# Nanobody swaps against ribonuclease VapC

The target is ribonuclease VapC from the Terrabacteria group: MADLLVDTDVFVDHLRGHRSLTVGSDRLFYSTITRAELFAGRATQEDAVRLLLSPFAEVGVDRAIAERAGRLRRELAILLPDALIAATALERQLTLVTRNVGDFAPIPDLAVRQPD

The starting nanobody, numbered sequentially along its chain: QVQLVESGGGSVQAGGSLRLSCAASGSTLSDYIVGWFRQAPGKEREGVAALLTAVEFKYYADSVKGRFTVSLDNAKNTVYLQMNSLKPEDTALYYCAAVPPGPRPPLRYEYYDYWGQGTQVTVSA

In silico complex, binder last:
């Protein structure tokens, strides 16, 4: 059983009328970076985003996550939001759930799976 | 306070389909996560599927993905579980349950407040 960090694209796919998440008894998390990205959407319905995130536990960016993300961005040429999400998964020993497995492929030791 | 009544159980041969209904009264289901759980004799109750009704976000156990679908009919205040490609190991007493949304695993029965009485599903080889 692995606890899961759910990436932004899984939530975006749902808001477009698609997708489900396959779970067991896993605990489900999201990053505050994901909250920011969802709230940044041009047609954002904020109450819907709050409801969508409500069954998930939130992880903030602390010093350890921020420093690891900076190293990932410097070393691997990945975008800072992705680096922050990957660093969160690494620091909290979570499996990242994303459709964009390729975006995270260069990151060593990161466990990644698709949502379904 | 919401009351839940399941229906639609029965006997079917392997490969068949059934649709379970969870009709609610006393409150609108849009205020809840609705989960489907099952318990076979001698086994623990396990989560099968769940629906965050207000935004229709769907959760499935790995054992049923691709075969079961959860859905909502707001007008009837009813959640459905469509079960396709049924297997003998799906044989169980099926329950629906409801809880207000919160940061808890949606397929963990321990976190649900309101329960129906169950409907039996039997799948013969």

All structures and binding effects here come from computational prediction, not laboratory measurement.

Design 1. Does binding survive R104A and L107M intact? Prediction: yes, it is about the same. In the binder's CDR3, R104 only grazes target P55, whereas A104 forms a backbone-to-backbone hydrogen bond with it. M107 rests on target V23, as leucine does. The added bond brings the pair no evident advantage, and the starting design remains the incumbent.

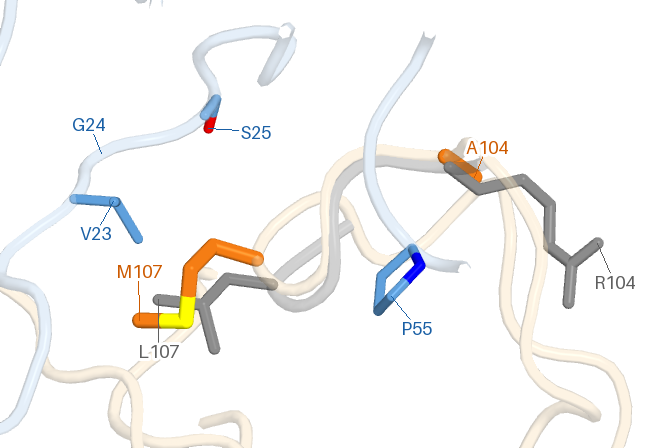
R104A and L107M beside target V23, G24, S25 and P55, with old side chains gray, new ones orange and target residues blue. Throughout, dashed lines are the polar contacts of just the one model drawn; the text goes by what most predictions agree on, which may be fewer bonds.

Design 2. Is V55I expected to enhance or reduce affinity? Prediction: reduce it. Binder V55, in CDR2, hydrogen-bonds through its backbone to target H14 and nestles against target A48, L51 and L52. With isoleucine, no reliable binding arrangement emerges. It is just one carbon larger, which suggests a snug site, and valine stays.

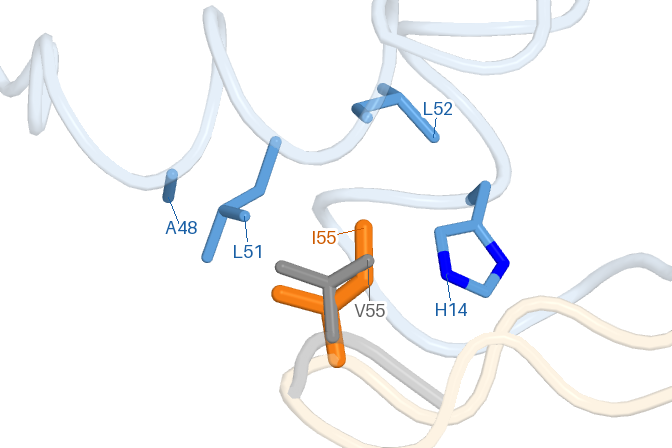
V55I with target H14, A48, L51 and L52.

Design 3. Compared with the incumbent, does the G102R version bind better? Prediction: yes, much better. Glycine and arginine at this CDR3 position both merely brush target S54 and P55, so the contacts do not explain the gain. Replacing flexible glycine may steady the loop, or the positive charge may help. G102R joins the incumbent.

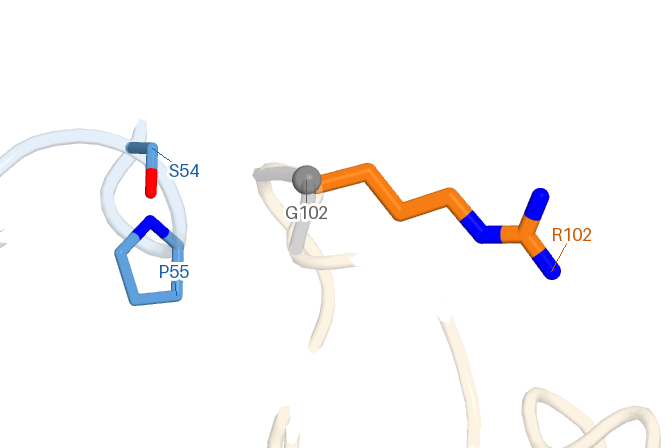
G102R near target S54 and P55.

Design 4. True or false: L52V with P103H would impair recognition of the target? Prediction: true, and severely. The binder's L52, in CDR2, lies against the target's L52 and P55, while its P103, in CDR3, meets target A57. The variant cannot be placed with confidence. A shorter hydrophobic side chain or the loss of a rigid proline could be responsible, and neither swap is kept.

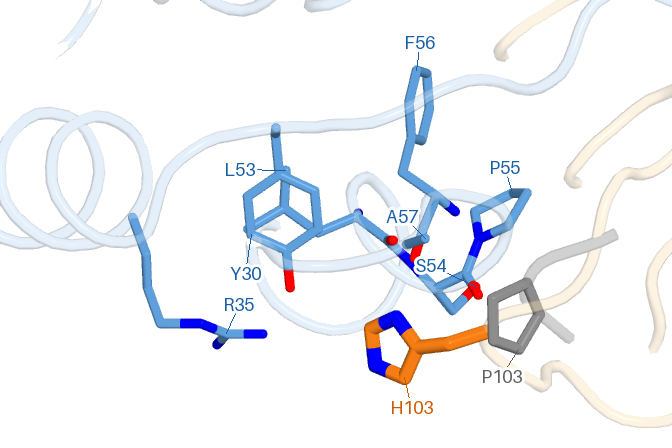
P103H amid target Y30, R35, L53, S54, P55, F56 and A57.

Design 5. What is the net effect of F57V on binding? Prediction: a large loss. The ring of binder F57, in CDR2, sits among target H14, L21, L52 and F56, and the valine variant yields no dependable complex. Valine is hydrophobic too, but probably cannot span this largely nonpolar patch. The incumbent keeps phenylalanine.

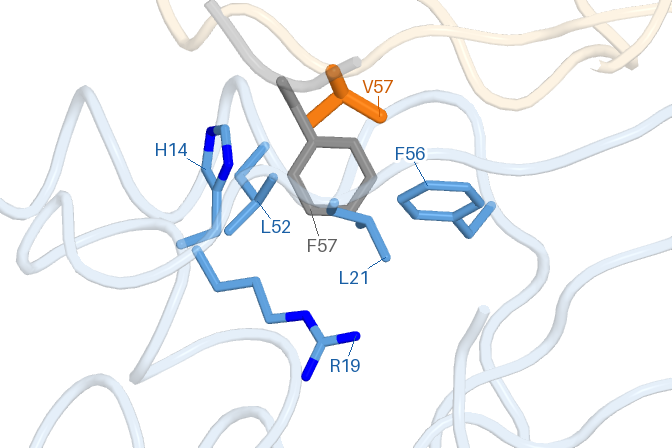
F57V with target H14, R19, L21, L52 and F56.

Design 6. Does binding drop with V55H? Prediction: yes, sharply. Binder H55 retains the backbone bond to target H14, touches target A48, L51 and L52, and adds a hydrogen bond to the backbone of A48. The contacts alone would not suggest a loss. Fitting a bigger, polar ring against leucines may cost more than the new bond repays, and the swap is dropped.

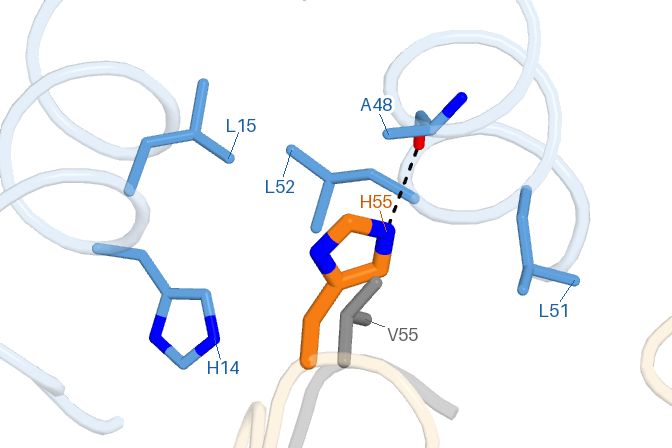
V55H with target H14, L15, A48, L51 and L52.

Design 7. Does binding come through T53V and K58S intact? Prediction: yes, and it improves. Both swaps are in CDR2. Binder position 53 has no lasting target contact before or after. S58 gives up lysine's packing on target S20 but preserves the backbone-to-backbone bond with target L21, so the long side chain appears dispensable. The contacts do not reveal which swap helps, and both enter the incumbent.

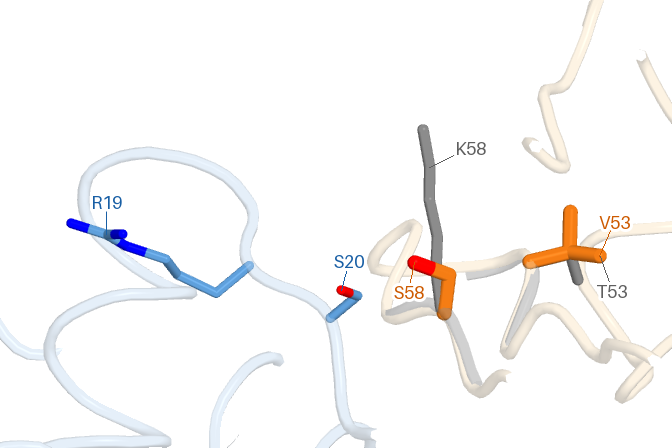
K58S and T53V, with target R19 and S20.

Design 8. Should L52Y with F57S raise or lower affinity? Prediction: lower it greatly. Binder L52 and F57 normally both press on target L52, with the leucine also reaching target P55 and the ring reaching target H14, L21 and F56. The variant has no convincing bound position. Losing the ring could be enough, given F57V, so tyrosine's own effect is unknown. The incumbent stands.

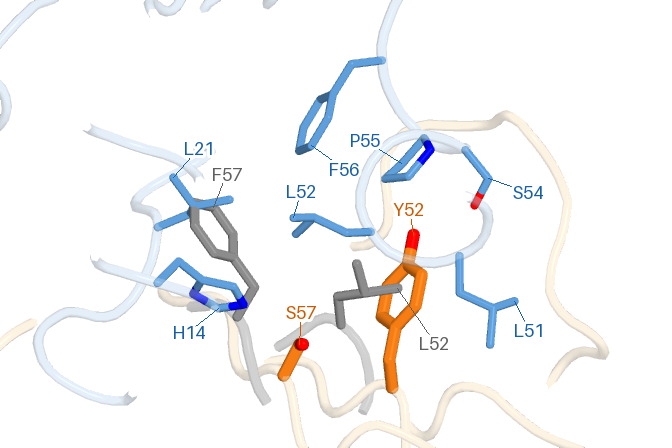
F57S and L52Y with target H14, L21, L51, L52, S54, P55 and F56.

Design 9. Does the version with A54G and R104L bind better than the incumbent? Prediction: yes, binding improves. Binder position 54, in CDR2, skims target L51 either way, while L104 gains a backbone-to-backbone bond with target P55. Elsewhere, binder L52 now packs against target L51, and binder P103 against target F56. The loops may be settling closer, but A104 made the same bond without a gain, so the bond cannot simply take the credit. Both swaps are carried forward.

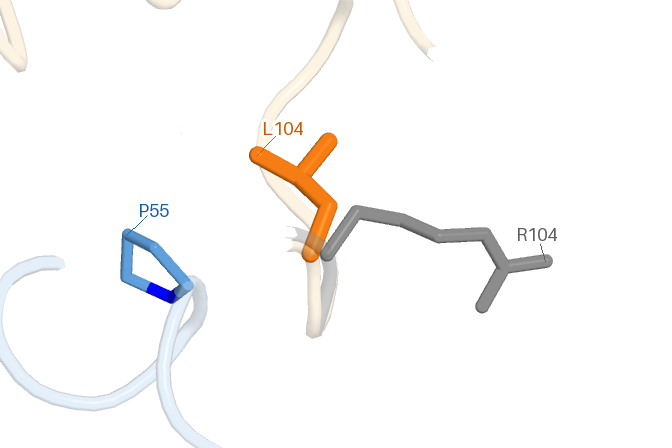
R104L beside target P55.

Design 10. Is it true that I33Y with Y59G would impair recognition? Prediction: true, it would suffer badly. Binder I33, in CDR1, leans on target P55, and binder Y59, in CDR2, covers target L21, V23 and L28. No trustworthy arrangement is found for the variant. Glycine would leave that hydrophobic surface uncovered, and tyrosine might crowd P55, but their effects cannot be separated. Neither is adopted.

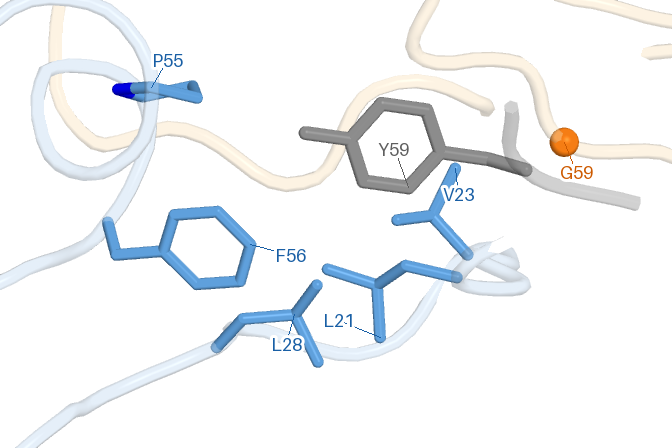
Y59G with target L21, V23, L28, P55 and F56.

Design 11. What does P106R do to binding overall? Prediction: a large net loss. In CDR3, R106 keeps proline's contact with target L28, reaches target P55 and hydrogen-bonds to its backbone. Binder F57 also picks up target F11, R19 and S20. However, binder L104 loses its own backbone bond to P55. Proline may hold the loop in a shape that matters more than the added contacts, and it stays.

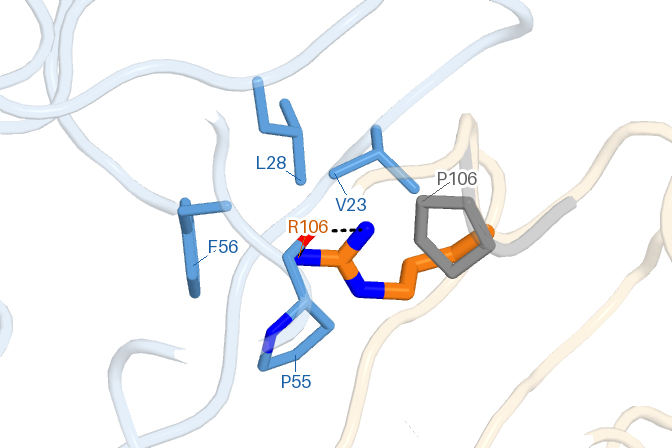
P106R with target V23, L28, P55 and F56.

Design 12. Does binding fall with F57L? Prediction: yes, steeply. Binder L57 touches the same target residues as phenylalanine, plus V23, but the nanobody shifts. Binder S58 trades its backbone bond with target L21 for one with V23, and binder Y60 gains target T22. Meanwhile, binder I33 leaves target P55, and binder L52 leaves target L52. The broad, flat ring seems to keep the interface aligned, and F57 is retained.

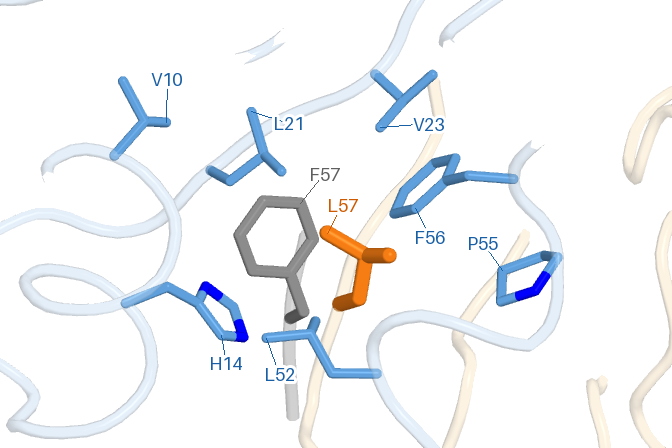
F57L with target V10, H14, L21, V23, L52, P55 and F56.

Design 13. Does binding survive G54R and Y59R? Prediction: no, it weakens drastically. Binder G54 lies just within reach of target L51, and Y59 rests on target L21, V23 and L28. With the arginines, the nanobody has no reliable placement. Both swaps put a long, charged side chain beside nonpolar surface, so either could be at fault. The incumbent is unchanged.

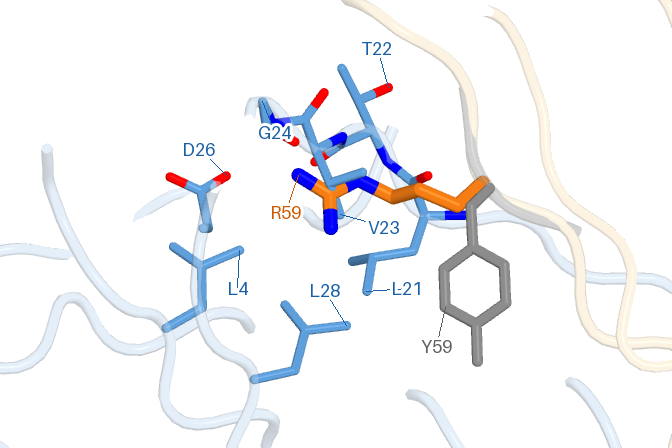
Y59R, laid onto the earlier design's pose, with target L4, L21, T22, V23, G24, D26 and L28.

Design 14. Is F57D with Y59W expected to enhance or reduce affinity? Prediction: reduce it, by a wide margin. The binder's original rings flank target L21 and cover neighboring hydrophobic residues, and the variant gives no credible complex. Aspartate replaces one ring with a small, charged group that is costly to bury. That could account for the result, leaving tryptophan's suitability open. Both swaps are set aside.

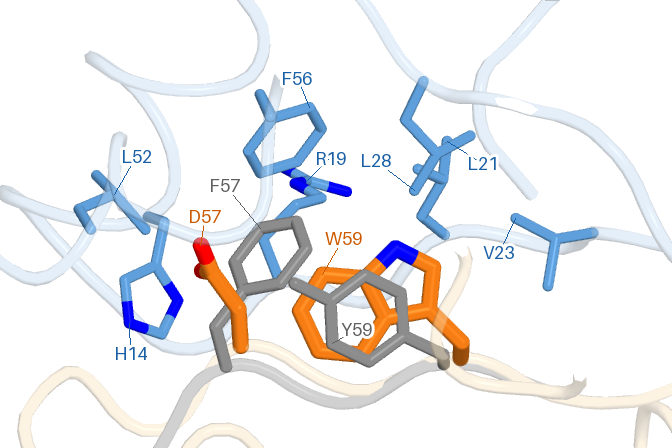
Y59W and F57D, laid onto the earlier design's pose, with target H14, R19, L21, V23, L28, L52 and F56.

Design 15. Against the incumbent, do P103Y and R108S improve binding? Prediction: no, it declines. Binder Y103 still packs on target F56 and A57 and adds a backbone-to-backbone bond with target S54. But S108 scarcely reaches target S25, where arginine rested, and binder P105 loses target R27. This end of CDR3 seems to loosen, through either swap or both, and the pair is not kept.

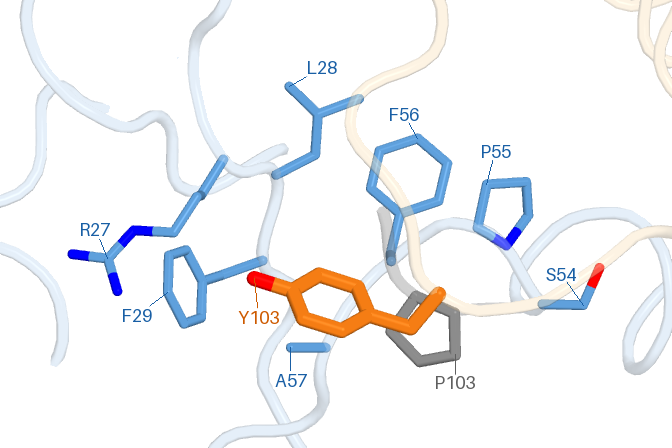
P103Y with target R27, L28, F29, S54, P55, F56 and A57.

Design 16. True or false: R102G would impair recognition? Prediction: true, and heavily. Restoring the binder's glycine leaves the faint contact with target S54 and P55 as it was, but binder L104 loses its backbone bond to P55. This fits the idea that arginine supports the shape of CDR3, though it does not prove it. R102 stays.

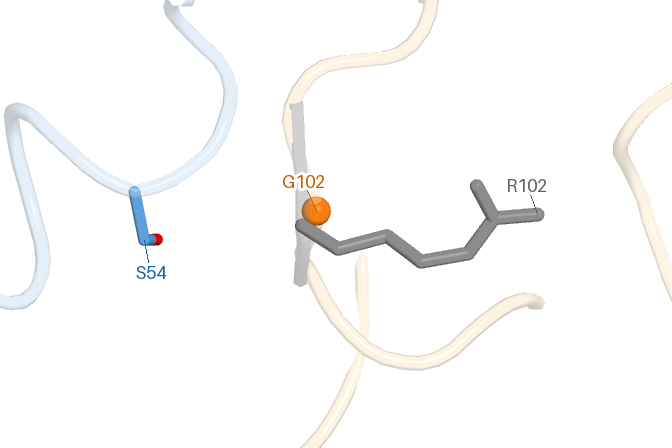
R102G near target S54.

Design 17. What is the net effect of V55N? Prediction: a large loss of binding. Binder N55 keeps the backbone bond to target H14 and the packing on target L51 and L52, but no longer meets A48. Binder L52 also loses target L52, although framework residue K65 gains a hydrogen bond to the backbone of target D116. A polar amide probably suits this nonpolar site poorly, and valine remains.

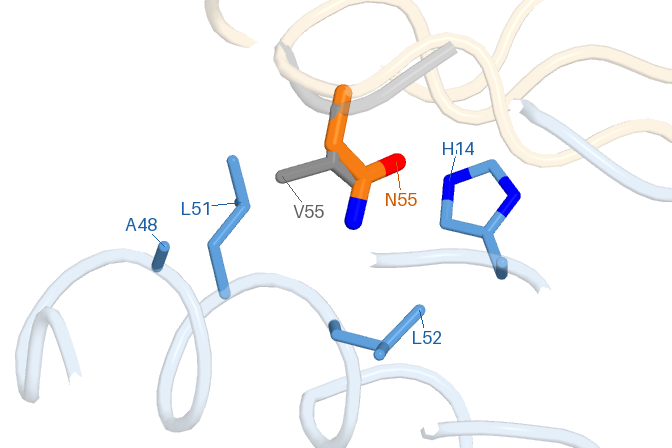
V55N with target H14, A48, L51 and L52.

The best design overall is design 9, which carries T53V, A54G, K58S, G102R and R104L. It is predicted to bind far better than the starting nanobody, with a confidently modelled interface: QVQLVESGGGSVQAGGSLRLSCAASGSTLSDYIVGWFRQAPGKEREGVAALLVGVEFSYYADSVKGRFTVSLDNAKNTVYLQMNSLKPEDTALYYCAAVPPRPLPPLRYEYYDYWGQGTQVTVSA

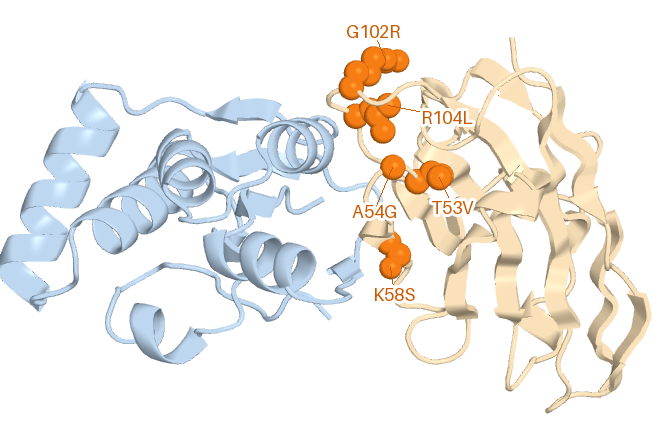
The whole final complex, with the target pale blue, the binder pale orange and side chains that differ from the start as orange spheres.

What does VapC want from a binder? The predictions favor closely fitted hydrophobic side chains in CDR2. Binder position 57 wants phenylalanine against target H14, L21, L52 and F56, and even leucine falls well short. Position 55 wants compact, nonpolar valine against target A48, L51 and L52. Binder I33, L52 and Y59 extend this hydrophobic surface and look worth keeping, although they were changed only alongside other swaps.

Backbone pairing also carries the modelled interface: binder S58 bonds with target L21, binder Y60 with target L21 and V23, and binder L104 with target P55. A small side chain suffices at 58. In CDR3, the predictions favor arginine over glycine at 102 despite its slight direct contact, proline at 106 and, less certainly, the original P103 and R108.

The changes to avoid are smaller side chains at 57, larger or polar ones at 55, glycine at 102 and arginine at 106. An added hydrogen bond is not enough to recommend a swap, since several designs gain one and are still predicted to bind worse.